Q: The target is Mth938-like domain-containing protein: MRIESYEFGRIVIDGREYRNDVIIFEDHVKGDWWRREGHRLQIEDLDEIVEKKPELLIVGTGYSGLMVVPKNVEDYLNSLGIELKAMDTRKAVDLYNKVSGEKRVIAALHLTC

The starting nanobody, numbered sequentially, is: QVQLQESGGGLVQPGGSLRLSCAASGFTFNVAMMSWVRQAPGEGREWVSYISIIPPETYYADSVKGRFTIARDNVKNTLYLLMDSLKSDDTAVYYCAREEYIRYGDTRRSSRMVWGQGTQVTVSS

The two are predicted to dock like this:
Amino acid sequence: MRIESYEFGRIVIDGREYRNDVIIFEDHVKGDWWRREGHRLQIEDLDEIVEKKPELLIVGTGYSGLMVVPKNVEDYLNSLGIELKAMDTRKAVDLYNKVSGEKRVIAALHLTC
Amino acid sequence: QVQLQESGGGLVQPGGSLRLSCAASGFTFNVAMMSWVRQAPGEGREWVSYISIIPPETYYADSVKGRFTIARDNVKNTLYLLMDSLKSDDTAVYYCAREEYIRYGDTRRSSRMVWGQGTQVTVSS
Repeated sequence: MRIESYEFGRIVIDGREYRNDVIIFEDHVKGDWWRREGHRLQIEDLDEIVEKKPELLIVGTGYSGLMVVPKNVEDYLNSLGIELKAMDTRKAVDLYNKVSGEKRVIAALHLTC
Repeated sequence: QVQLQESGGGLVQPGGSLRLSCAASGFTFNVAMMSWVRQAPGEGREWVSYISIIPPETYYADSVKGRFTIARDNVKNTLYLLMDSLKSDDTAVYYCAREEYIRYGDTRRSSRMVWGQGTQVTVSS
């Protein structure tokens, strides 16, 4: 998977446009990632990701970086052997494209604020 | 039927001021998180400002901090953007956008965006 472009509220991945939050799995994109709370990531939001057991989860915290990733979420992922890197979505896109061919990576990206 | 209608754009000299309005209908405005987004000719859409619900927290792109103010009137169901110290780089179509909202009787958030038609702001040098 390769992210071709990202702007506020719009991402293009492998030639396809998405206008809602996305999860980039190794073999497909989920184009309608819903969270229990829009500004706060919760363990309950991660079930599908955790099932895949990636080496690295990249979380894009939004265009402006406003989504909170609480410590209990980080601790939960670490307890399962999943490394977490959370940053604003513009930076998350750059990191994903840099490392996705080297590691088993999933990206969960919030596209707006 | 959800609708957003922007107004208040126009031609202004550098250093001037404008107030944009966005009239909202067809949804519960006071539980919706709102943004202003702009698009300059030949450019992609650029986020400008965001306002949450209660208590309202406001956020601004670095390019507009200190010059623009986002505000909401939950009685009139209207979003505002007060623009001061305008520059030629601010020339764009400005869109009102509904981002996330809390559905009544449900704690889950909806993230389906709705956009207005836009209003043109032109800052002539």

A: All structures and binding outcomes here are predicted rather than measured.

Q: Does S111G give the target a stronger partner?

A: No, a weaker one is predicted. The binder's S111, in CDR3, only grazes target N20, yet with glycine no reliable pose emerges. That faint contact doesn't explain the loss.

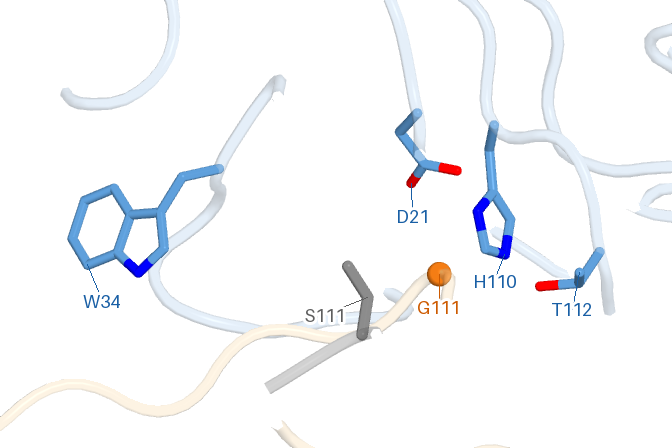
S111G with the old side chain gray, the new residue orange, and target D21, W34, H110 and T112 blue. The close-ups each come from a single predicted structure, whose polar contacts are dashed; a bond that most other predictions lack is treated as absent in the text.

Q: Does S35T/Y104R weaken or strengthen binding?

A: It strengthens predicted binding and becomes the working design. In CDR3, R104 rests against target W34, where tyrosine had no lasting contact. In CDR1, T35 still brushes target C113 but leaves F8. Binder R45 gains a backbone hydrogen bond with target F8, while binder E99 loses its bond to target C113. Neither mutation can take sole credit.

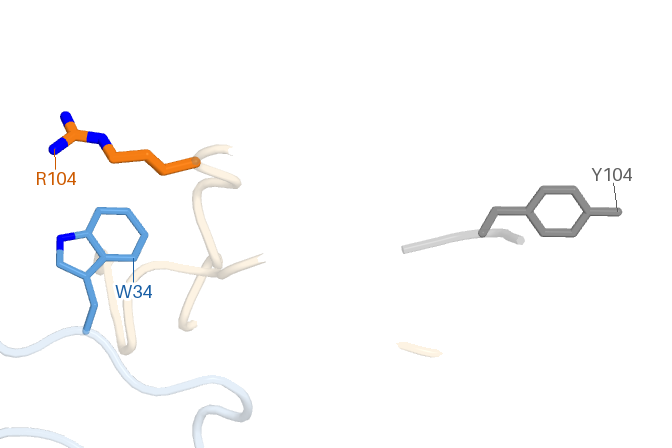
Y104R beside target W34, with the old binder overlaid on the new pose.

Q: Would R109S/S111G disrupt binding?

A: Yes, modelled binding weakens. In CDR3, S109 lies against target W34, which arginine only skimmed. Position 111 trades light contacts with target D21, H110 and T112 for one with R19. These shifts don't single out a cause.

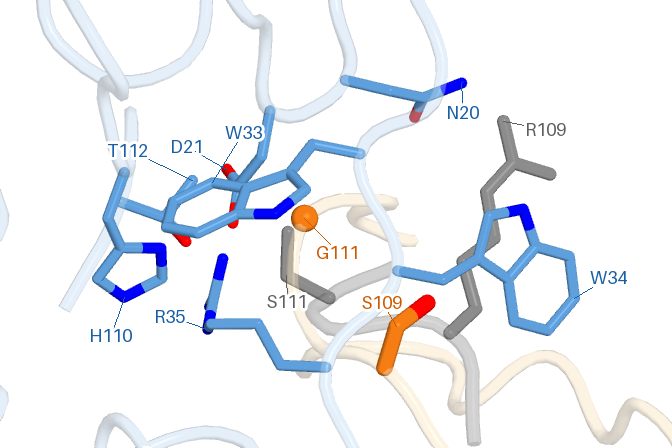
R109S/S111G with target residues including N20, D21 and W34.

Q: Does S111G alone make the current binder stick better?

A: Yes, predicted binding improves, and the mutation is kept. Serine brushed target N20, D21, H110 and T112; glycine brushes only N20, which doesn't explain the gain. The same mutation hurt the starting design, so its effect apparently depends on S35T/Y104R.

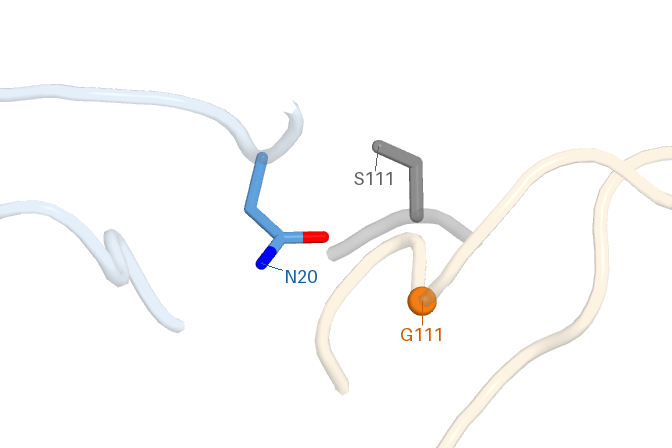
S111G near target N20, with the old binder overlaid on the new pose.

Q: Tighter or looser binding after D106T/R109Y?

A: Looser, as modelled. Binder position 106, in CDR3, loses its salt bridge to target R36. Y109 leaves arginine's site on target N20, D32 and W34 for R35, G38, H110 and T112. Binder R45 and E99 also lose hydrogen bonds, so the new contacts may not repay those surrendered.

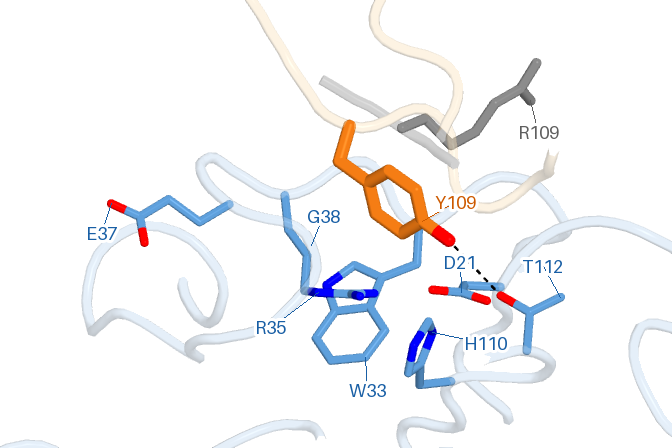
R109Y with target residues including R35, G38, H110 and T112.

Q: Does M33H/Y59G make a stronger partner than the working design?

A: No, a far weaker one is predicted, with no dependable pose. Previously, M33 in CDR1 grazed target H39, and Y59 in CDR2 covered target L66. Stripping an aromatic ring from a hydrophobic neighbour is plausibly costly, but the histidine may contribute too.

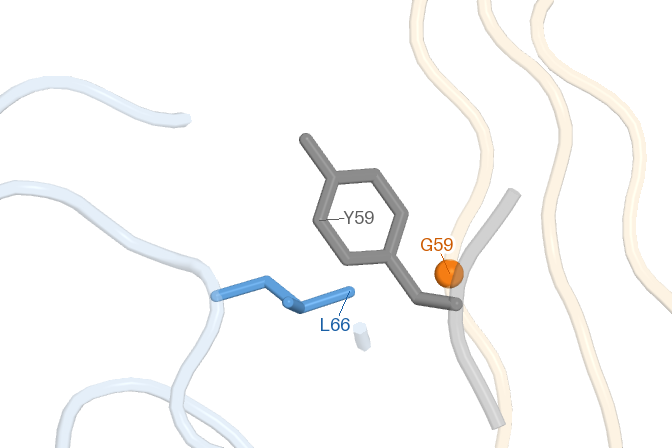
Y59G beside target L66.

Q: Does M113G weaken or strengthen binding?

A: It greatly weakens predicted binding. The binder's M113, in CDR3, lay against target F8 and T112, and the variant cannot be placed reliably. Methionine's flexible, nonpolar chain probably fills space that glycine leaves empty.

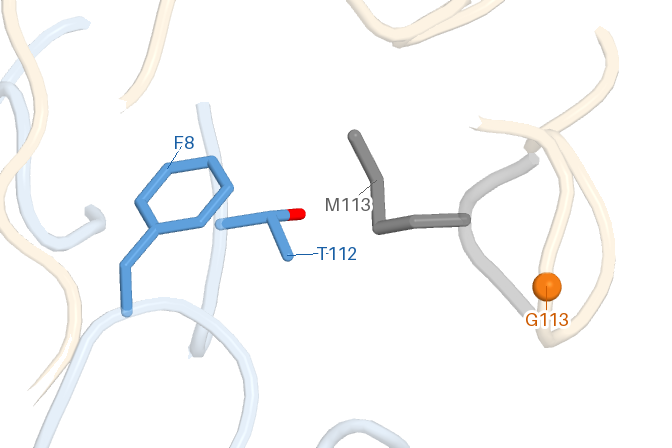
M113G overlaid on the earlier pose, with target F8 and T112.

Q: Would R109N disrupt binding?

A: Yes, severely, in the prediction. Arginine spanned target N20, D32 and W34, whereas asparagine holds no steady contact. Binder R104 also leaves target W34. A long, positive side chain seems suited to this acidic and aromatic patch.

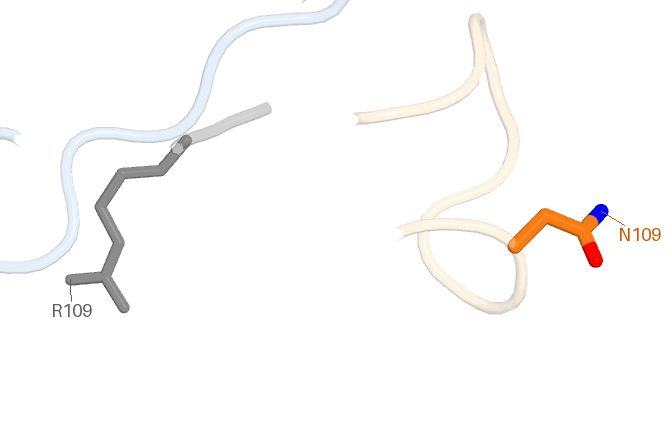
R109N, with the old binder overlaid on the new pose and no target residue close enough to draw.

Q: Does D106N make the binder stick better?

A: No, predicted binding stays roughly where it was, and the working design keeps aspartate. The salt bridge to target R36 fades to a light touch, while binder T107 gains contact with target W34. The charge pair appears dispensable, or its loss is compensated.

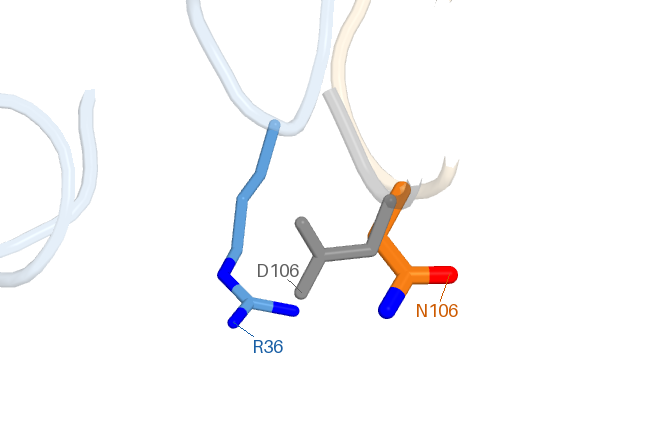
D106N beside target R36.

Q: Tighter or looser after G111V?

A: Looser, by prediction. Valine still grazes target N20 and also reaches G38, but binder I102 loses contact with target W34. A branched residue may bend CDR3 unfavorably where glycine left it free.

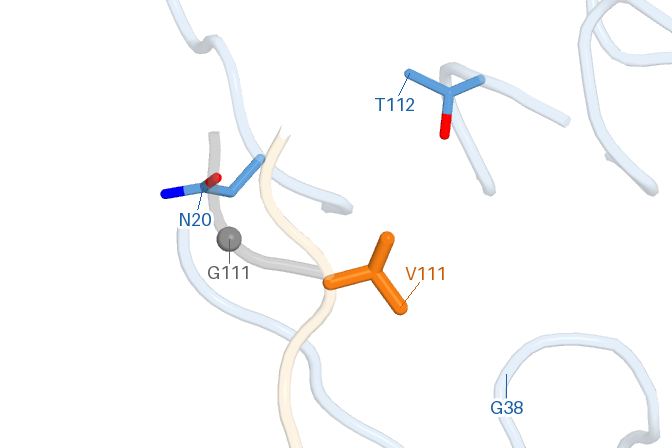
G111V with target N20, G38 and T112.

Q: Does D106W give the target a stronger partner?

A: No, a much weaker one is expected. Tryptophan loses the salt bridge to target R36 and finds no lasting replacement. Since asparagine gave up that bridge harmlessly, bulk or lost polarity is the likelier problem.

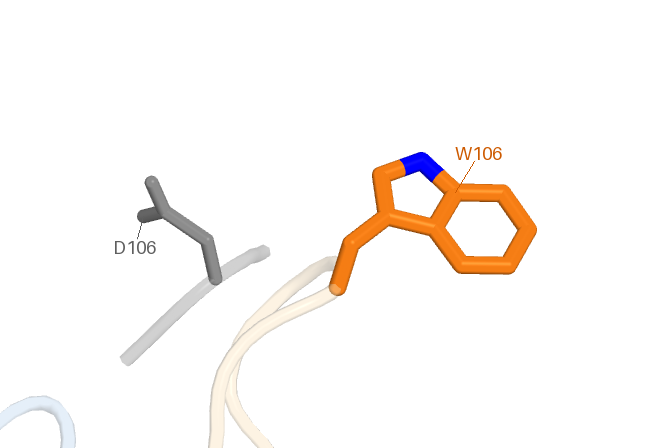
D106W, with the old binder overlaid on the new pose and no target residue near enough to show.

Q: Does S110Y weaken or strengthen binding?

A: It strengthens computed binding and joins the working design. This CDR3 serine only skimmed target N20, D21, R35 and H110. Tyrosine settles against target R35, E37 and G38, hydrogen-bonds to the G38 backbone, and pairs backbone to backbone with D21. Binder T107 also gains target W34. A broad ring with a polar tip probably suits this loop by offering both packing and hydrogen bonding.

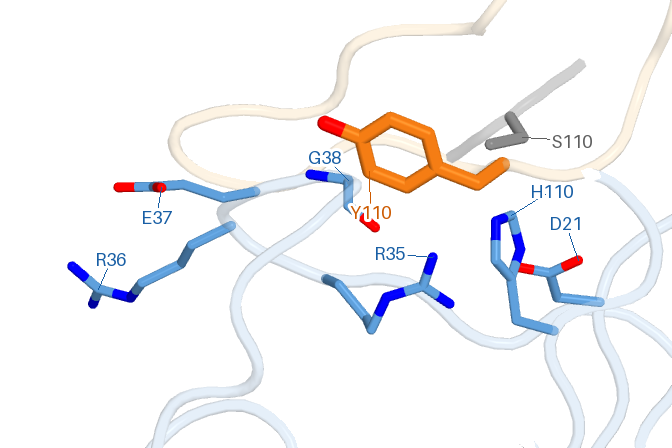
S110Y with target residues including D21, R35, E37 and G38.

Q: Would Y59V/T107P disrupt binding?

A: Yes, predicted binding falls sharply, leaving no trustworthy pose. Y59 had covered target L66, and T107, in CDR3, had met target W34 and R35. Valine's short reach or proline's rigid backbone could be responsible.

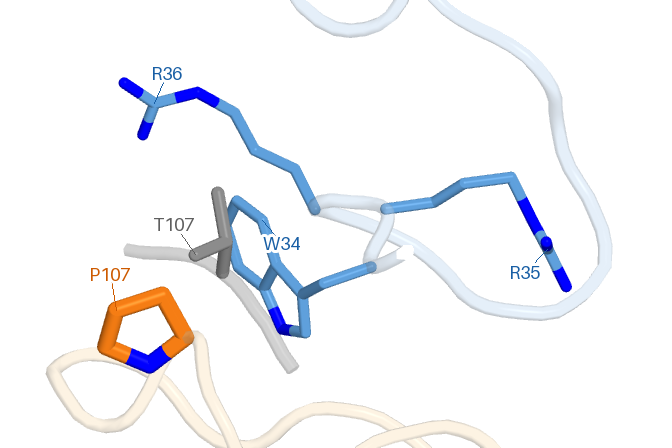
T107P with target W34, R35 and R36.

Q: Does R104V/T107D make the binder stick better?

A: No, modelled binding is much worse. V104 loses target W34, and D107 gives up target W34 and R35 for a glancing contact with R36. Binder R108 loses its backbone bond to target R35, and binder R109 leaves target N20 and D32. Together the mutations seem to unseat much of CDR3.

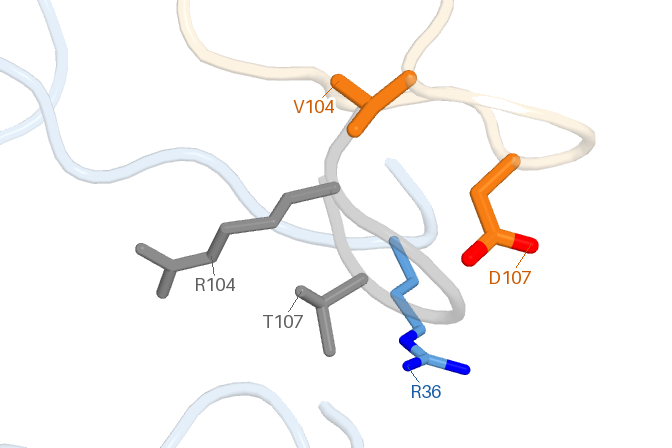
R104V/T107D with target R36, and the old binder overlaid on the new pose.

Q: Tighter or looser after R109S?

A: Far looser, as predicted. Arginine's packing against target N20, D32 and W34 becomes faint contact with W34, R35 and R36. Binder T107 and R108 lose their holds as well, suggesting that arginine helps position its neighbours.

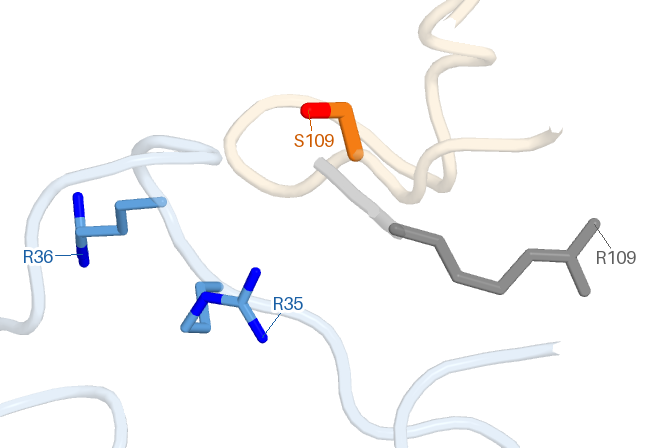
R109S with target R35 and R36, and the old binder overlaid on the new pose.

Q: Does R108Y/Y110G make a stronger partner?

A: No, a weaker one is predicted. In CDR3, Y108 keeps arginine's backbone bond to target R35, a bond that needs no particular side chain. G110 loses tyrosine's packing and hydrogen bonds and merely brushes target N20.

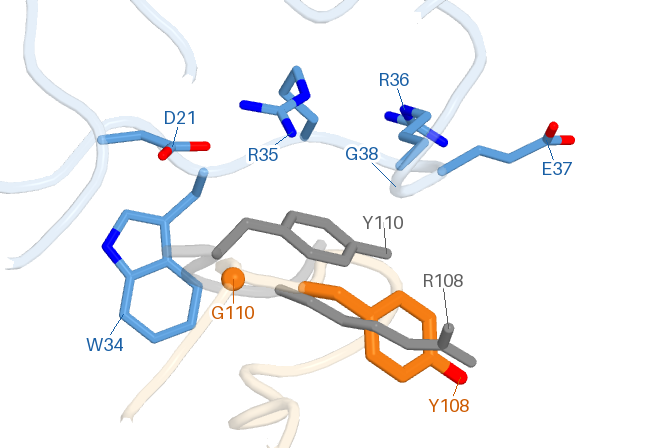
R108Y/Y110G with target residues including D21, R35, E37 and G38.

Q: Does Y110G alone weaken or strengthen binding?

A: It weakens predicted binding greatly. Glycine keeps none of tyrosine's contacts, binder T107 leaves target W34 and R35, and binder Y50 leaves target H39. This isolates the tyrosine's importance and hints that R108Y softened the previous loss.

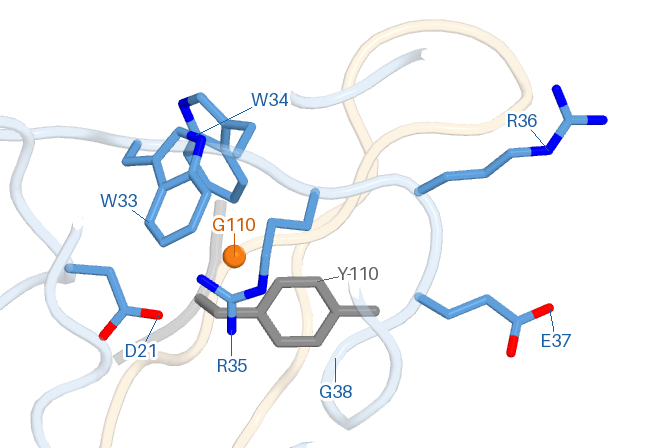
Y110G with target D21 and the stretch from W33 to G38.

Q: Would R104L/Y110R disrupt binding?

A: Yes, modelled binding suffers badly. L104 loses target W34, as do binder I102 and T107. R110 only grazes target N20 and D32, abandoning tyrosine's site. Size alone seems insufficient at binder position 110, though the two mutations aren't separated.

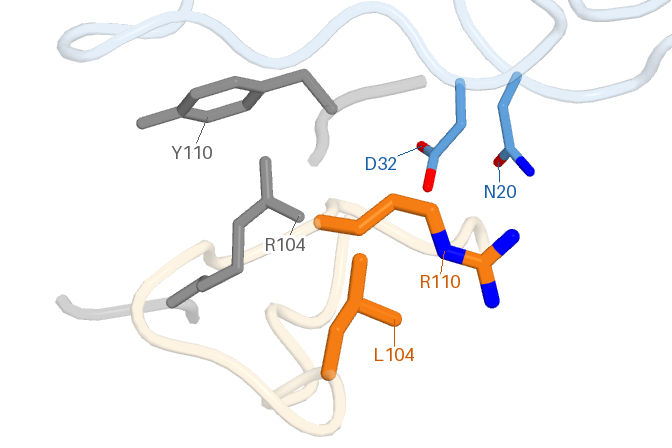
R104L/Y110R with target N20 and D32, and the old binder overlaid on the new pose.

Q: Tighter or looser after E99N?

A: Much looser in the prediction, with no reliable pose. The binder's E99, in CDR3, hydrogen-bonded to target T112. Asparagine is shorter and uncharged, so it may fail to make that bond.

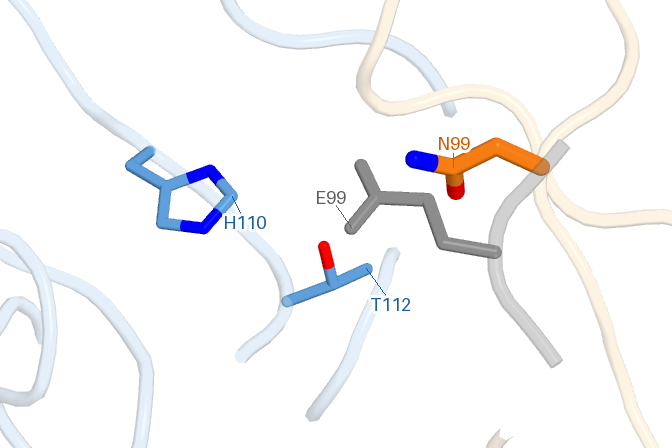
E99N with target H110 and T112.

Q: Which design comes out best overall?

A: The one carrying S35T/Y104R/S110Y/S111G. It is predicted to bind far better than the start, with moderate confidence in its interface: QVQLQESGGGLVQPGGSLRLSCAASGFTFNVAMMTWVRQAPGEGREWVSYISIIPPETYYADSVKGRFTIARDNVKNTLYLLMDSLKSDDTAVYYCAREEYIRRGDTRRYGRMVWGQGTQVTVSS

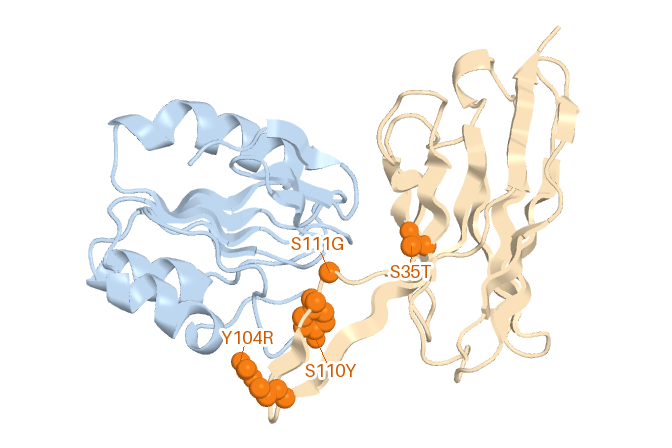
The final complex, with the target pale blue, the binder pale orange, and side chains that differ from the start as orange spheres.

Q: What does this target want from a binder?

A: The predictions favor hydrophobic cover for target F8, supplied by binder M113 and the framework's V37, W47 and W115. Binder Y50 and Y59 lay aromatic rings against target L66, and binder R45 bonds to the backbone of target E7 and F8. Of these binder positions, only 113 is tested alone.

In the binder's CDR3, they favor glutamate at 99 to bond with target T112, arginine at 109 to span target N20, D32 and W34, and tyrosine at 110 against target R35, E37 and G38. Binder I102, R104 and T107 gather around target W34, while binder R108 contributes its backbone. Glycine suits binder position 111 once S35T/Y104R is present, and 106 accepts aspartate or asparagine.

They argue against shortening binder residues 99, 109, 110 or 113, placing tryptophan at 106 or valine at 111, and making changes that draw CDR3 away from target W34 and R35.